# Design review: a minibinder against Marseilleviridae DNMP kinase

The target is DNMP kinase from Marseilleviridae.

Target sequence: MRVAFGPFMRSGKDTACLFLQKEYGGKILSFSWLLYKACNQLQETLGIPVEKDRNLLLQVGAYAKEKDPLVFVKQVREQIELNREGNIFVSDVRRKEEADMLKTQGFILIKILRDVPREYSEMEEKASALDVWDIVLDNNGTLQDFEESLKLILSR

Starting binder sequence: QSANGILQSLFKDARGRLEEAIRRGGPKSEEDKRAYDDLLSRLDRKIAELERLVQADREADAQ

Structure prediction before any mutation:
Amino acid sequence: MRVAFGPFMRSGKDTACLFLQKEYGGKILSFSWLLYKACNQLQETLGIPVEKDRNLLLQVGAYAKEKDPLVFVKQVREQIELNREGNIFVSDVRRKEEADMLKTQGFILIKILRDVPREYSEMEEKASALDVWDIVLDNNGTLQDFEESLKLILSR
Amino acid sequence: QSANGILQSLFKDARGRLEEAIRRGGPKSEEDKRAYDDLLSRLDRKIAELERLVQADREADAQ
Repeated sequence: MRVAFGPFMRSGKDTACLFLQKEYGGKILSFSWLLYKACNQLQETLGIPVEKDRNLLLQVGAYAKEKDPLVFVKQVREQIELNREGNIFVSDVRRKEEADMLKTQGFILIKILRDVPREYSEMEEKASALDVWDIVLDNNGTLQDFEESLKLILSR
Repeated sequence: QSANGILQSLFKDARGRLEEAIRRGGPKSEEDKRAYDDLLSRLDRKIAELERLVQADREADAQ
């Protein structure tokens, strides 16, 4: 089972991945993993508190993409290749190059829609408009409604 | 480029920036000098660790 979710924050993407991992087993991957790892290792090495730092994330992200524009895509692909036999769930699809790579790996891409207050994000809106989403899933009911919808979609 | 290769480049760049900052301003006390030397040492150890990981990645890819 290979399923990926995006693009909107607070839509239930992480909840979906955790539910599927609990229900079926497998590994949760994210395109942001290497960025958080790099920031955390830098903080540890310098002896400063290991914590979320938005400015550091932006600067390290820009540095990494300057060296290799596809670095965050490639690190997820490597993790998929290391986990060929298991279920894999991806929590944060927001770019065409991410979606395209996942499709070559046999992923079903699910856009989750939820009517909740959130800050406008041009990146998320552009990602939502991409012609990459295999399924559109509405998450405006209960948690149980959402979990049953996920089971129904993925039992096919 | 592997994930370990990107991390190694990041830490080498951080080390170079610290060296340049020391060259431009220099330590103003013995305490500052020891602090800068400690940071350089931490960065050097991390770079050496990443070098071993990058080498291991290359050997695994060759199999």

All structures and outcomes here are computed predictions, and none has been checked by experiment.

## 1. p.Leu7Tyr

Each variant is compared with the parent sequence, the best design so far, which is initially the starting binder. Leu7, in the binder's first helix, rests against target Leu34, Lys37 and Ala38. What p.Leu7Tyr does, basically, is sharply reduce predicted binding, so Leu7 stays. The variant has no reliable bound structure. A plausible reason is that a large, rigid ring fits poorly on a stretch of target helix that suits leucine.

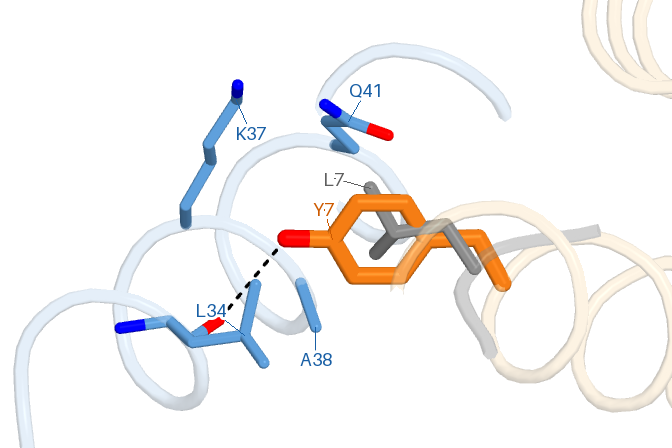
The p.Leu7Tyr change, with the old side chain in gray, the new one in orange, and target Leu34, Lys37, Ala38 and Gln41 in blue. In every panel, a dashed line is a polar contact in that particular model; the description keeps to bonds found in a majority of the models.

## 2. p.Lys46Tyr

Lys46, in the binder's second helix, lies against target Gln41 and hydrogen-bonds to it. The p.Lys46Tyr variant's predicted affinity for the target decreases greatly, and the change is dropped. Its placement on the target is uncertain. Tyrosine can donate a hydrogen bond, but it lacks lysine's charge, and its stiff ring may hold the donor in an unsuitable place.

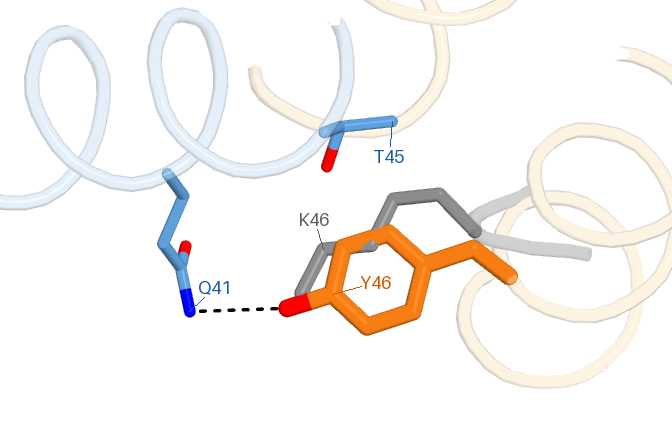
Binder p.Lys46Tyr beside target Gln41 and Thr45.

## 3. p.Ser9Val

Binder Ser9, in the first helix, touches target Tyr63 and hydrogen-bonds to it through the binder backbone. The computed affinity conferred by p.Ser9Val trails that of the parent sequence, which keeps its serine. No dependable contacts emerge for valine. It has the same backbone groups, so the cost may come from its branched side chain crowding Tyr63 or from the missing hydroxyl.

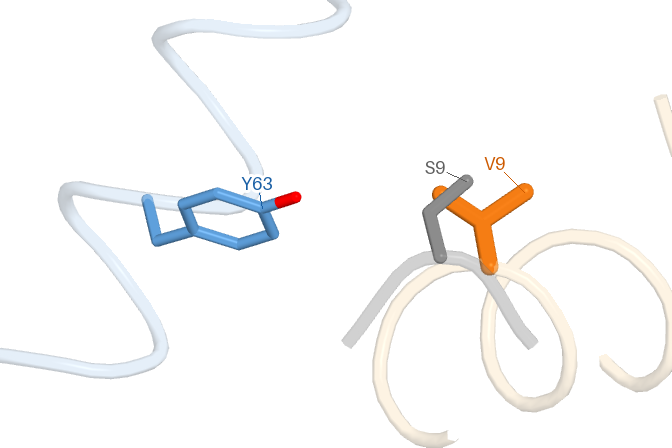
Binder p.Ser9Val next to target Tyr63.

## 4. p.Leu43Pro

Leu43, in the binder's second helix, makes a hydrophobic contact with target Leu46. The thing to know about p.Leu43Pro is that it severely weakens the modelled interaction with the target, and it is not kept. The bound arrangement is unresolved. Proline lacks the backbone NH that a helix uses for hydrogen bonding, so it probably distorts the helix as well as removing leucine's reach.

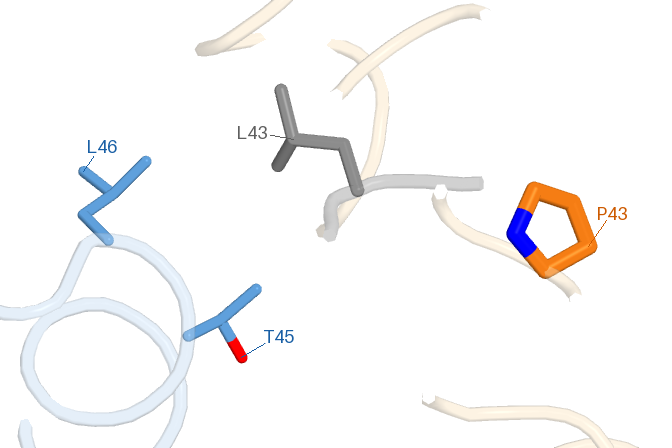
Binder p.Leu43Pro, overlaid on the parent's pose, with target Thr45 and Leu46.

## 5. p.Lys46Glu

This change reverses the charge of binder Lys46, the hydrogen-bond partner of target Gln41. If the binder takes on p.Lys46Glu, its engagement with the target is expected to be badly impaired, so lysine remains. No trustworthy complex is obtained. Glutamate is shorter and can accept hydrogen bonds but not normally donate them, which suggests that polarity alone is not enough here.

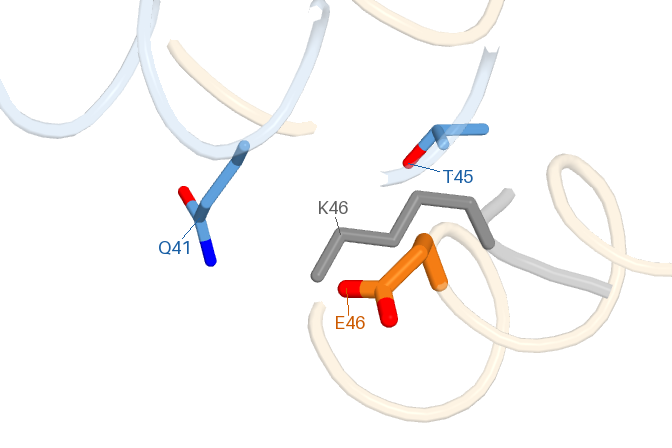
Binder p.Lys46Glu with target Gln41 and Thr45.

## 6. p.Lys46Ile

Here a branched hydrocarbon replaces binder Lys46, which both touches and bonds to target Gln41. In essence, what p.Lys46Ile does is cut predicted binding steeply, and the parent sequence stands. The variant cannot be placed with confidence. Isoleucine offers nonpolar surface but no side-chain hydrogen bond, and that surface apparently cannot make up for the lost amine.

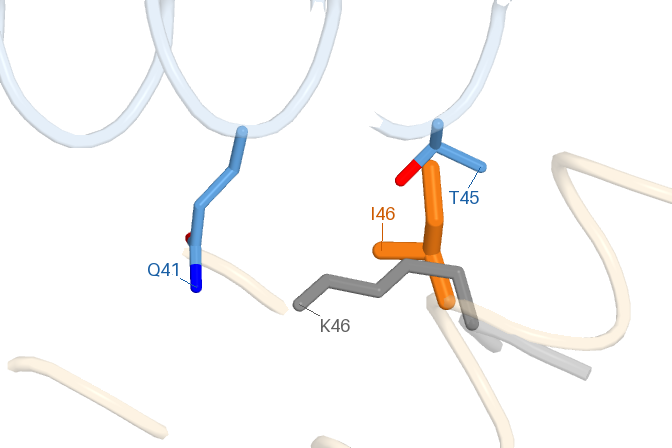
Target Gln41 and Thr45 near binder p.Lys46Ile.

## 7. p.Phe11Leu

Phe11, in the binder's first helix, lies across target Gln41, Leu42 and Thr45. The p.Phe11Leu variant's modelled affinity for the target falls a long way, so Phe11 is retained. Leucine's contacts cannot be assigned reliably. Since both residues are hydrophobic, the site probably depends on the size and flat face of the ring.

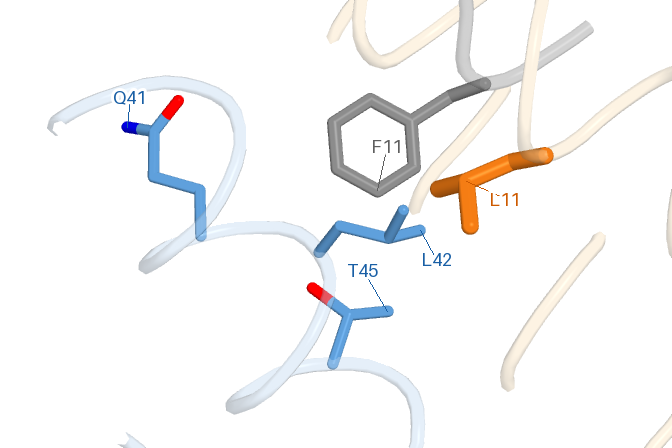
Binder p.Phe11Leu among target Gln41, Leu42 and Thr45.

## 8. p.Lys46Pro

Proline takes the place of binder Lys46, in the second helix opposite target Gln41. The predicted affinity conferred by p.Lys46Pro lags far behind that of the parent sequence, and the change is set aside. There is no credible binding geometry to inspect. Helix distortion may contribute, but the other substitutions here suggest that losing the lysine is costly in itself.

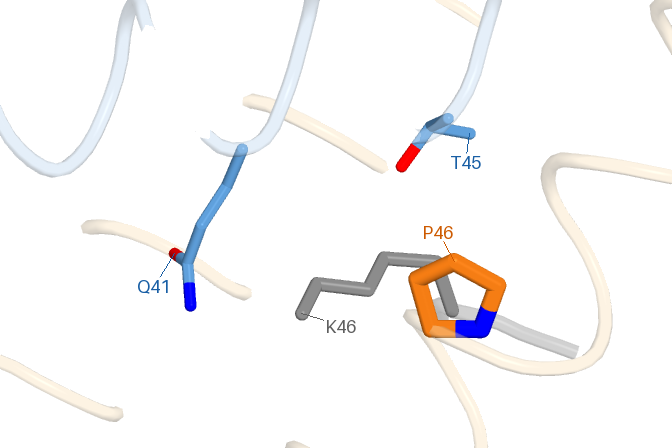
Binder p.Lys46Pro shown with target Gln41 and Thr45.

## 9. p.Lys46Ala

This variant trims binder Lys46, which reaches target Gln41, to a methyl group. The point about p.Lys46Ala is that it greatly weakens the computed interaction, so lysine again stays. The binding mode is uncertain. Alanine favors helices and is unlikely to clash, making this the clearest sign that the lysine side chain itself contributes, perhaps through its bond to Gln41.

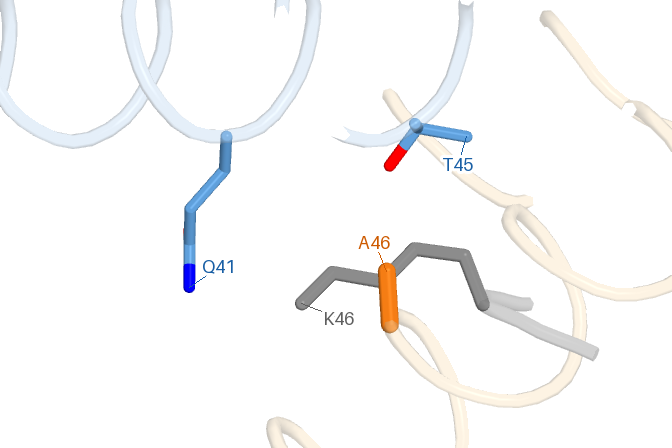
Binder p.Lys46Ala alongside target Gln41 and Thr45.

## 10. p.Leu43Met

Binder Leu43, which meets target Leu46, becomes a longer, unbranched methionine. If the binder takes on p.Leu43Met, its engagement with the target is predicted to be roughly preserved, and the parent sequence is left as it is. Met43 still touches target Leu46 and also reaches target Leu42 and Thr45. It seems to fill the same hydrophobic role, although the wider contact brings no clear benefit.

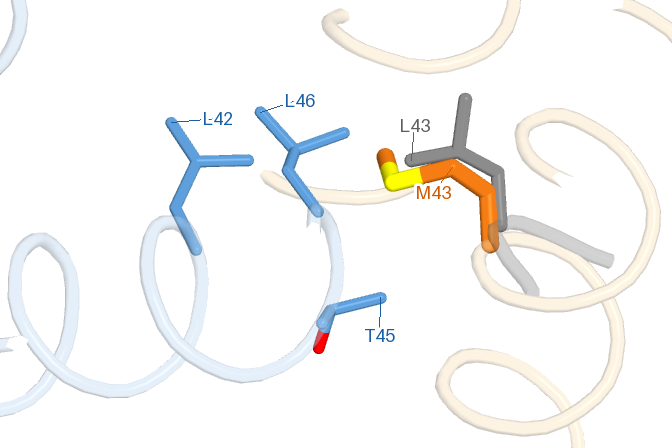
Binder p.Leu43Met with target Leu42, Thr45 and Leu46.

## 11. p.Leu43Thr

A smaller, partly polar residue replaces binder Leu43 opposite target Leu46. What p.Leu43Thr does, basically, is lower predicted binding by a wide margin, and it is discarded. No well-defined complex results. Threonine is probably too short to supply the packing that leucine and methionine offer, and branching next to the backbone makes it less suited to a helix.

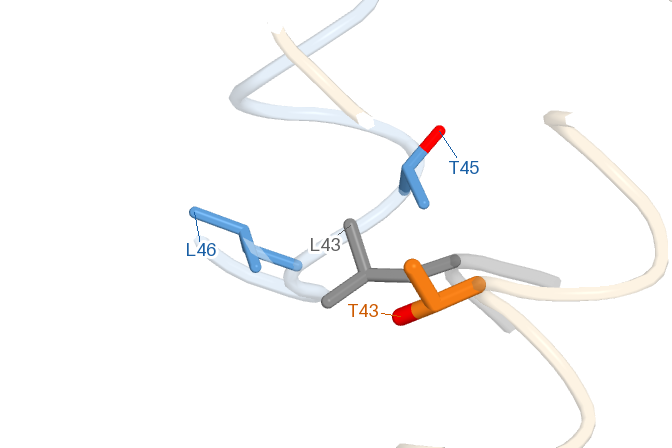
Binder p.Leu43Thr beside target Thr45 and Leu46.

## 12. p.Asp13Leu

Asp13, in the binder's first helix, sits against target Tyr63. The p.Asp13Leu variant's predicted affinity for the target is more or less maintained, and the change is not carried forward. Leu13 touches the same tyrosine and finds no new partner. This suggests that the negative charge is dispensable, and that hydrophobic character alone adds little.

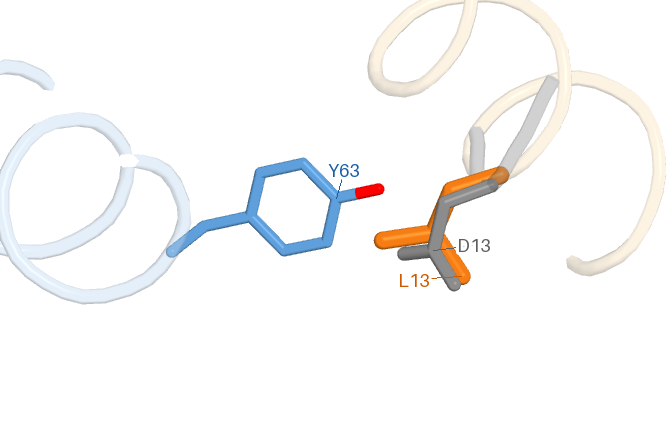
Binder p.Asp13Leu next to target Tyr63.

## 13. p.Leu43Asn

Binder Leu43, the neighbor of target Leu46, is exchanged for an amide of broadly similar shape. The modelled affinity conferred by p.Leu43Asn falls far short of that of the parent sequence, so leucine is kept. The variant's position on the target is unreliable. Burying an amide against a hydrocarbon is generally costly, which fits a need for a sizeable nonpolar residue here.

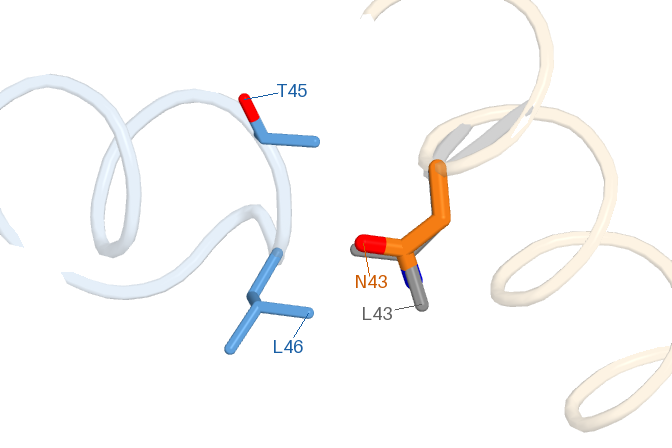
Binder p.Leu43Asn, superimposed on the parent's pose, with target Thr45 and Leu46.

## 14. p.Asp13Trp

A large aromatic residue replaces binder Asp13, whose contact is target Tyr63. The thing to know about p.Asp13Trp is that it greatly strengthens the predicted interaction with the target, and this variant becomes the parent sequence.

Trp13 keeps the contact with Tyr63 and extends to target Gln59 and Val60. Elsewhere, the backbone of binder Gln1 gains a hydrogen bond to target Gln75, binder Ile6 meets that same glutamine, and binder Leu10 meets target Val60. Because leucine at position 13 makes little difference, the gain probably comes from the breadth of the indole ring more than from removing the charge. The more distant contacts suggest that the whole first helix settles more closely.

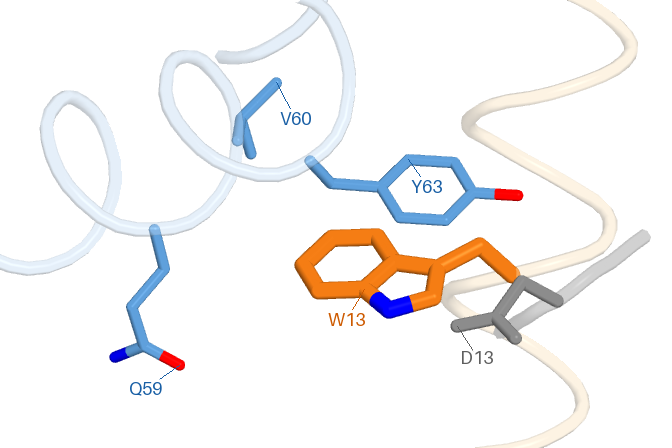
Binder p.Asp13Trp with target Gln59, Val60 and Tyr63.

## 15. p.Leu10Ile

In the parent sequence carrying Trp13, Leu10 of the binder's first helix touches target Val60, Tyr63 and Ala64. The predicted affinity conferred by p.Leu10Ile exceeds that of the parent sequence, so the change is carried forward alongside p.Asp13Trp.

Ile10 keeps target Val60 and Tyr63 but trades Ala64 for Ala38, while the side chain of binder Ser9 gains a hydrogen bond to target Tyr63. Leucine and isoleucine are isomers, so shape is the likely explanation: moving the branch appears to let this residue bridge the target's Ala38 and Val60 surfaces.

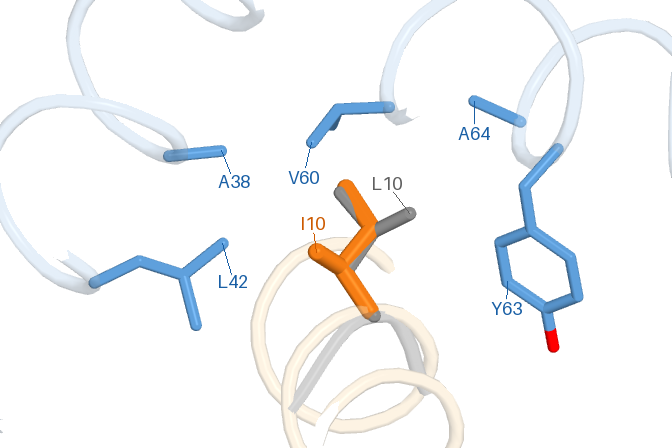
Binder p.Leu10Ile among target Ala38, Leu42, Val60, Tyr63 and Ala64.

## 16. p.Ile10Lys

Binder Ile10 now sits among target Ala38, Val60 and Tyr63. If the binder takes on p.Ile10Lys, its engagement with the target is expected to be severely impaired, so Ile10 stays. No convincing bound structure is found. Lysine would probably bring a charge into a largely nonpolar site, with little to compensate for the water it must shed.

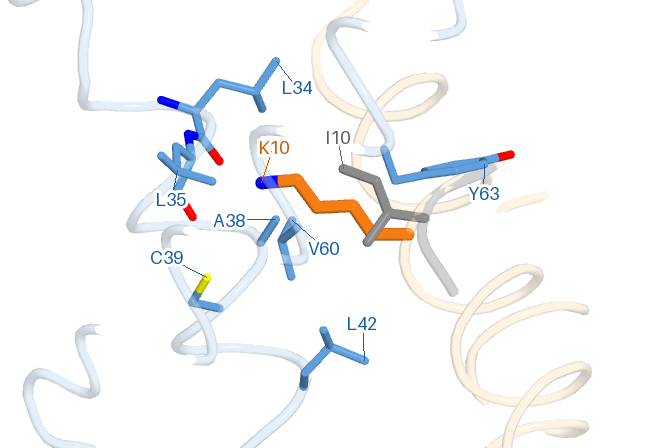
Binder p.Ile10Lys, overlaid on the parent's pose, with target Leu34, Leu35, Ala38, Cys39, Leu42, Val60 and Tyr63.

## 17. p.Leu7Tyr

Tyrosine replaces binder Leu7, this time with Ile10 and Trp13 present, where the leucine still contacts target Leu34, Lys37 and Ala38. What p.Leu7Tyr does here is reduce computed binding heavily, and it is not adopted. Tyr7 touches the same target residues, but binder Ile10 loses its contact with target Ala38. The bulkier ring may hold the neighboring helical turn away from the target, and such a poor fit would account for the loss in both backgrounds.

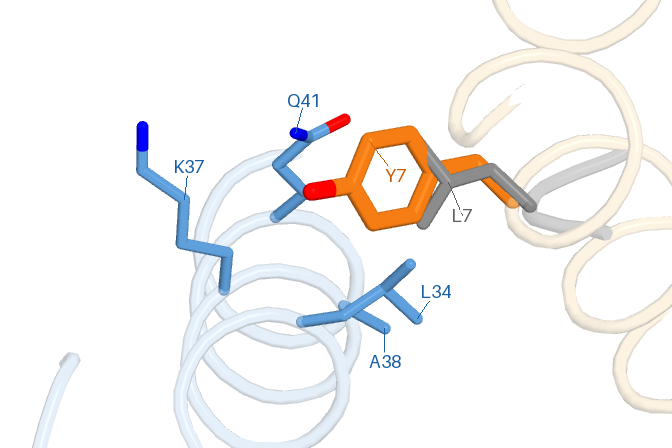
Binder p.Leu7Tyr beside target Leu34, Lys37, Ala38 and Gln41.

## 18. p.Arg42Tyr

Arg42, in the binder's second helix, leans on target Thr45 and hydrogen-bonds to that residue's backbone. The p.Arg42Tyr variant's predicted affinity for the target drops steeply, so arginine is retained. The new contacts cannot be established. Arginine's long, flexible side chain is well suited to donating a hydrogen bond to a carbonyl near the end of a helix, a geometry that tyrosine probably cannot reproduce.

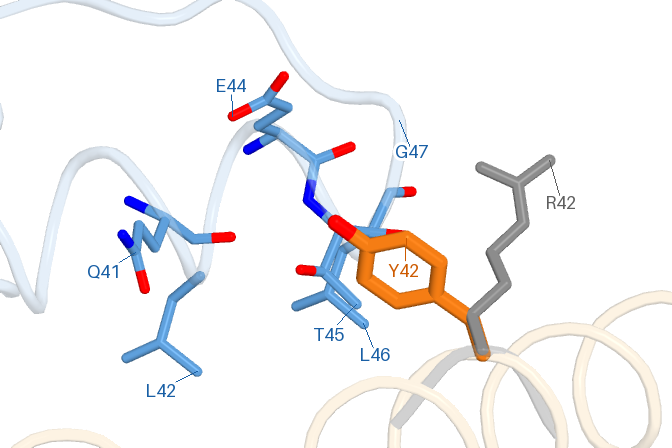
Binder p.Arg42Tyr, superimposed on the parent's pose, with target Gln41, Leu42, Glu44, Thr45, Leu46 and Gly47.

## 19. p.Ala14Met

Ala14, in the binder's first helix, only grazes target Leu42. The computed affinity conferred by p.Ala14Met about equals that of the parent sequence, which keeps its alanine. Met14 makes fuller contact with Leu42, so there appears to be room for a longer side chain. The contacts do not explain why this brings no advantage.

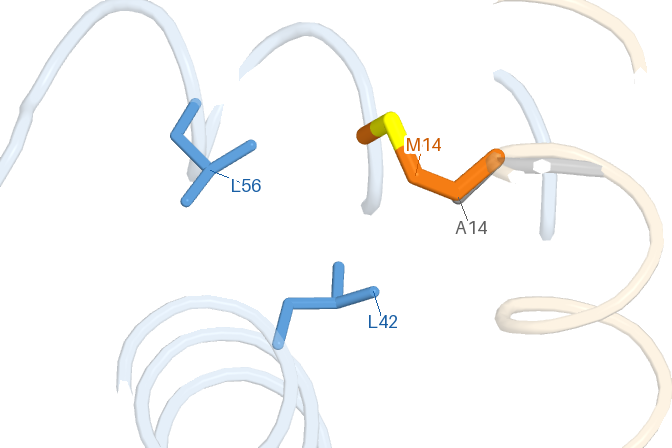
Binder p.Ala14Met with target Leu42 and Leu56.

## The resulting design and what the target wants

The best design overall carries p.Leu10Ile and p.Asp13Trp. It is predicted to bind far better than the starting binder, and its interface is modelled with confidence.

Final binder sequence: QSANGILQSIFKWARGRLEEAIRRGGPKSEEDKRAYDDLLSRLDRKIAELERLVQADREADAQ

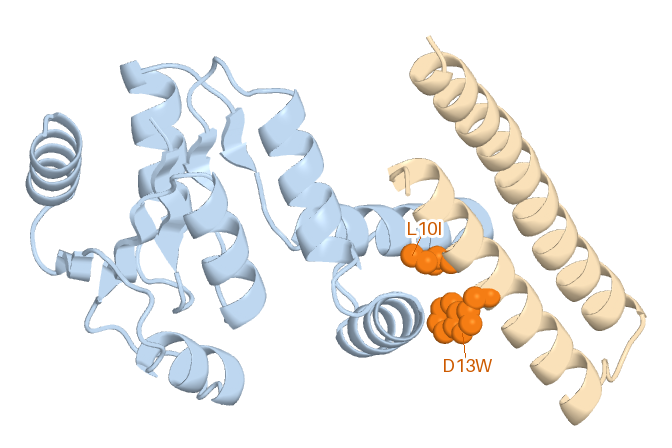
The whole final complex, with the target in pale blue, the binder in pale orange, and the side chains from p.Leu10Ile and p.Asp13Trp as orange spheres.

On the binder's first helix, the predictions favor a closely fitted hydrophobic face. That means leucine at position 7 against target Leu34, Lys37 and Ala38, isoleucine at 10 between target Ala38, Val60 and Tyr63, and phenylalanine at 11 over target Gln41, Leu42 and Thr45. They also favor a broad tryptophan ring at 13 across target Gln59, Val60 and Tyr63, and a small serine at 9 that can bond to that tyrosine.

On the second helix, they favor leucine or methionine at position 43 against target Leu46, flanked by long, positively charged hydrogen-bond donors: binder Arg42 for the backbone of target Thr45, and binder Lys46 for target Gln41. Binder Gln1, Ala3, Ile6, Arg17 and Leu39 also contact the target in the final model, but no variant tests their importance. Binder position 14 accepts alanine or methionine about equally.

The predictions argue against tyrosine at binder position 7 or 42, valine at 9, lysine at 10, shrinking Phe11 to leucine, proline or short polar residues at 43, and every replacement tried for Lys46. Added hydrophobic contact does not by itself raise predicted affinity, and the favored changes are those in which the new side chain reaches fresh target surface while other parts of the helix gain contacts too.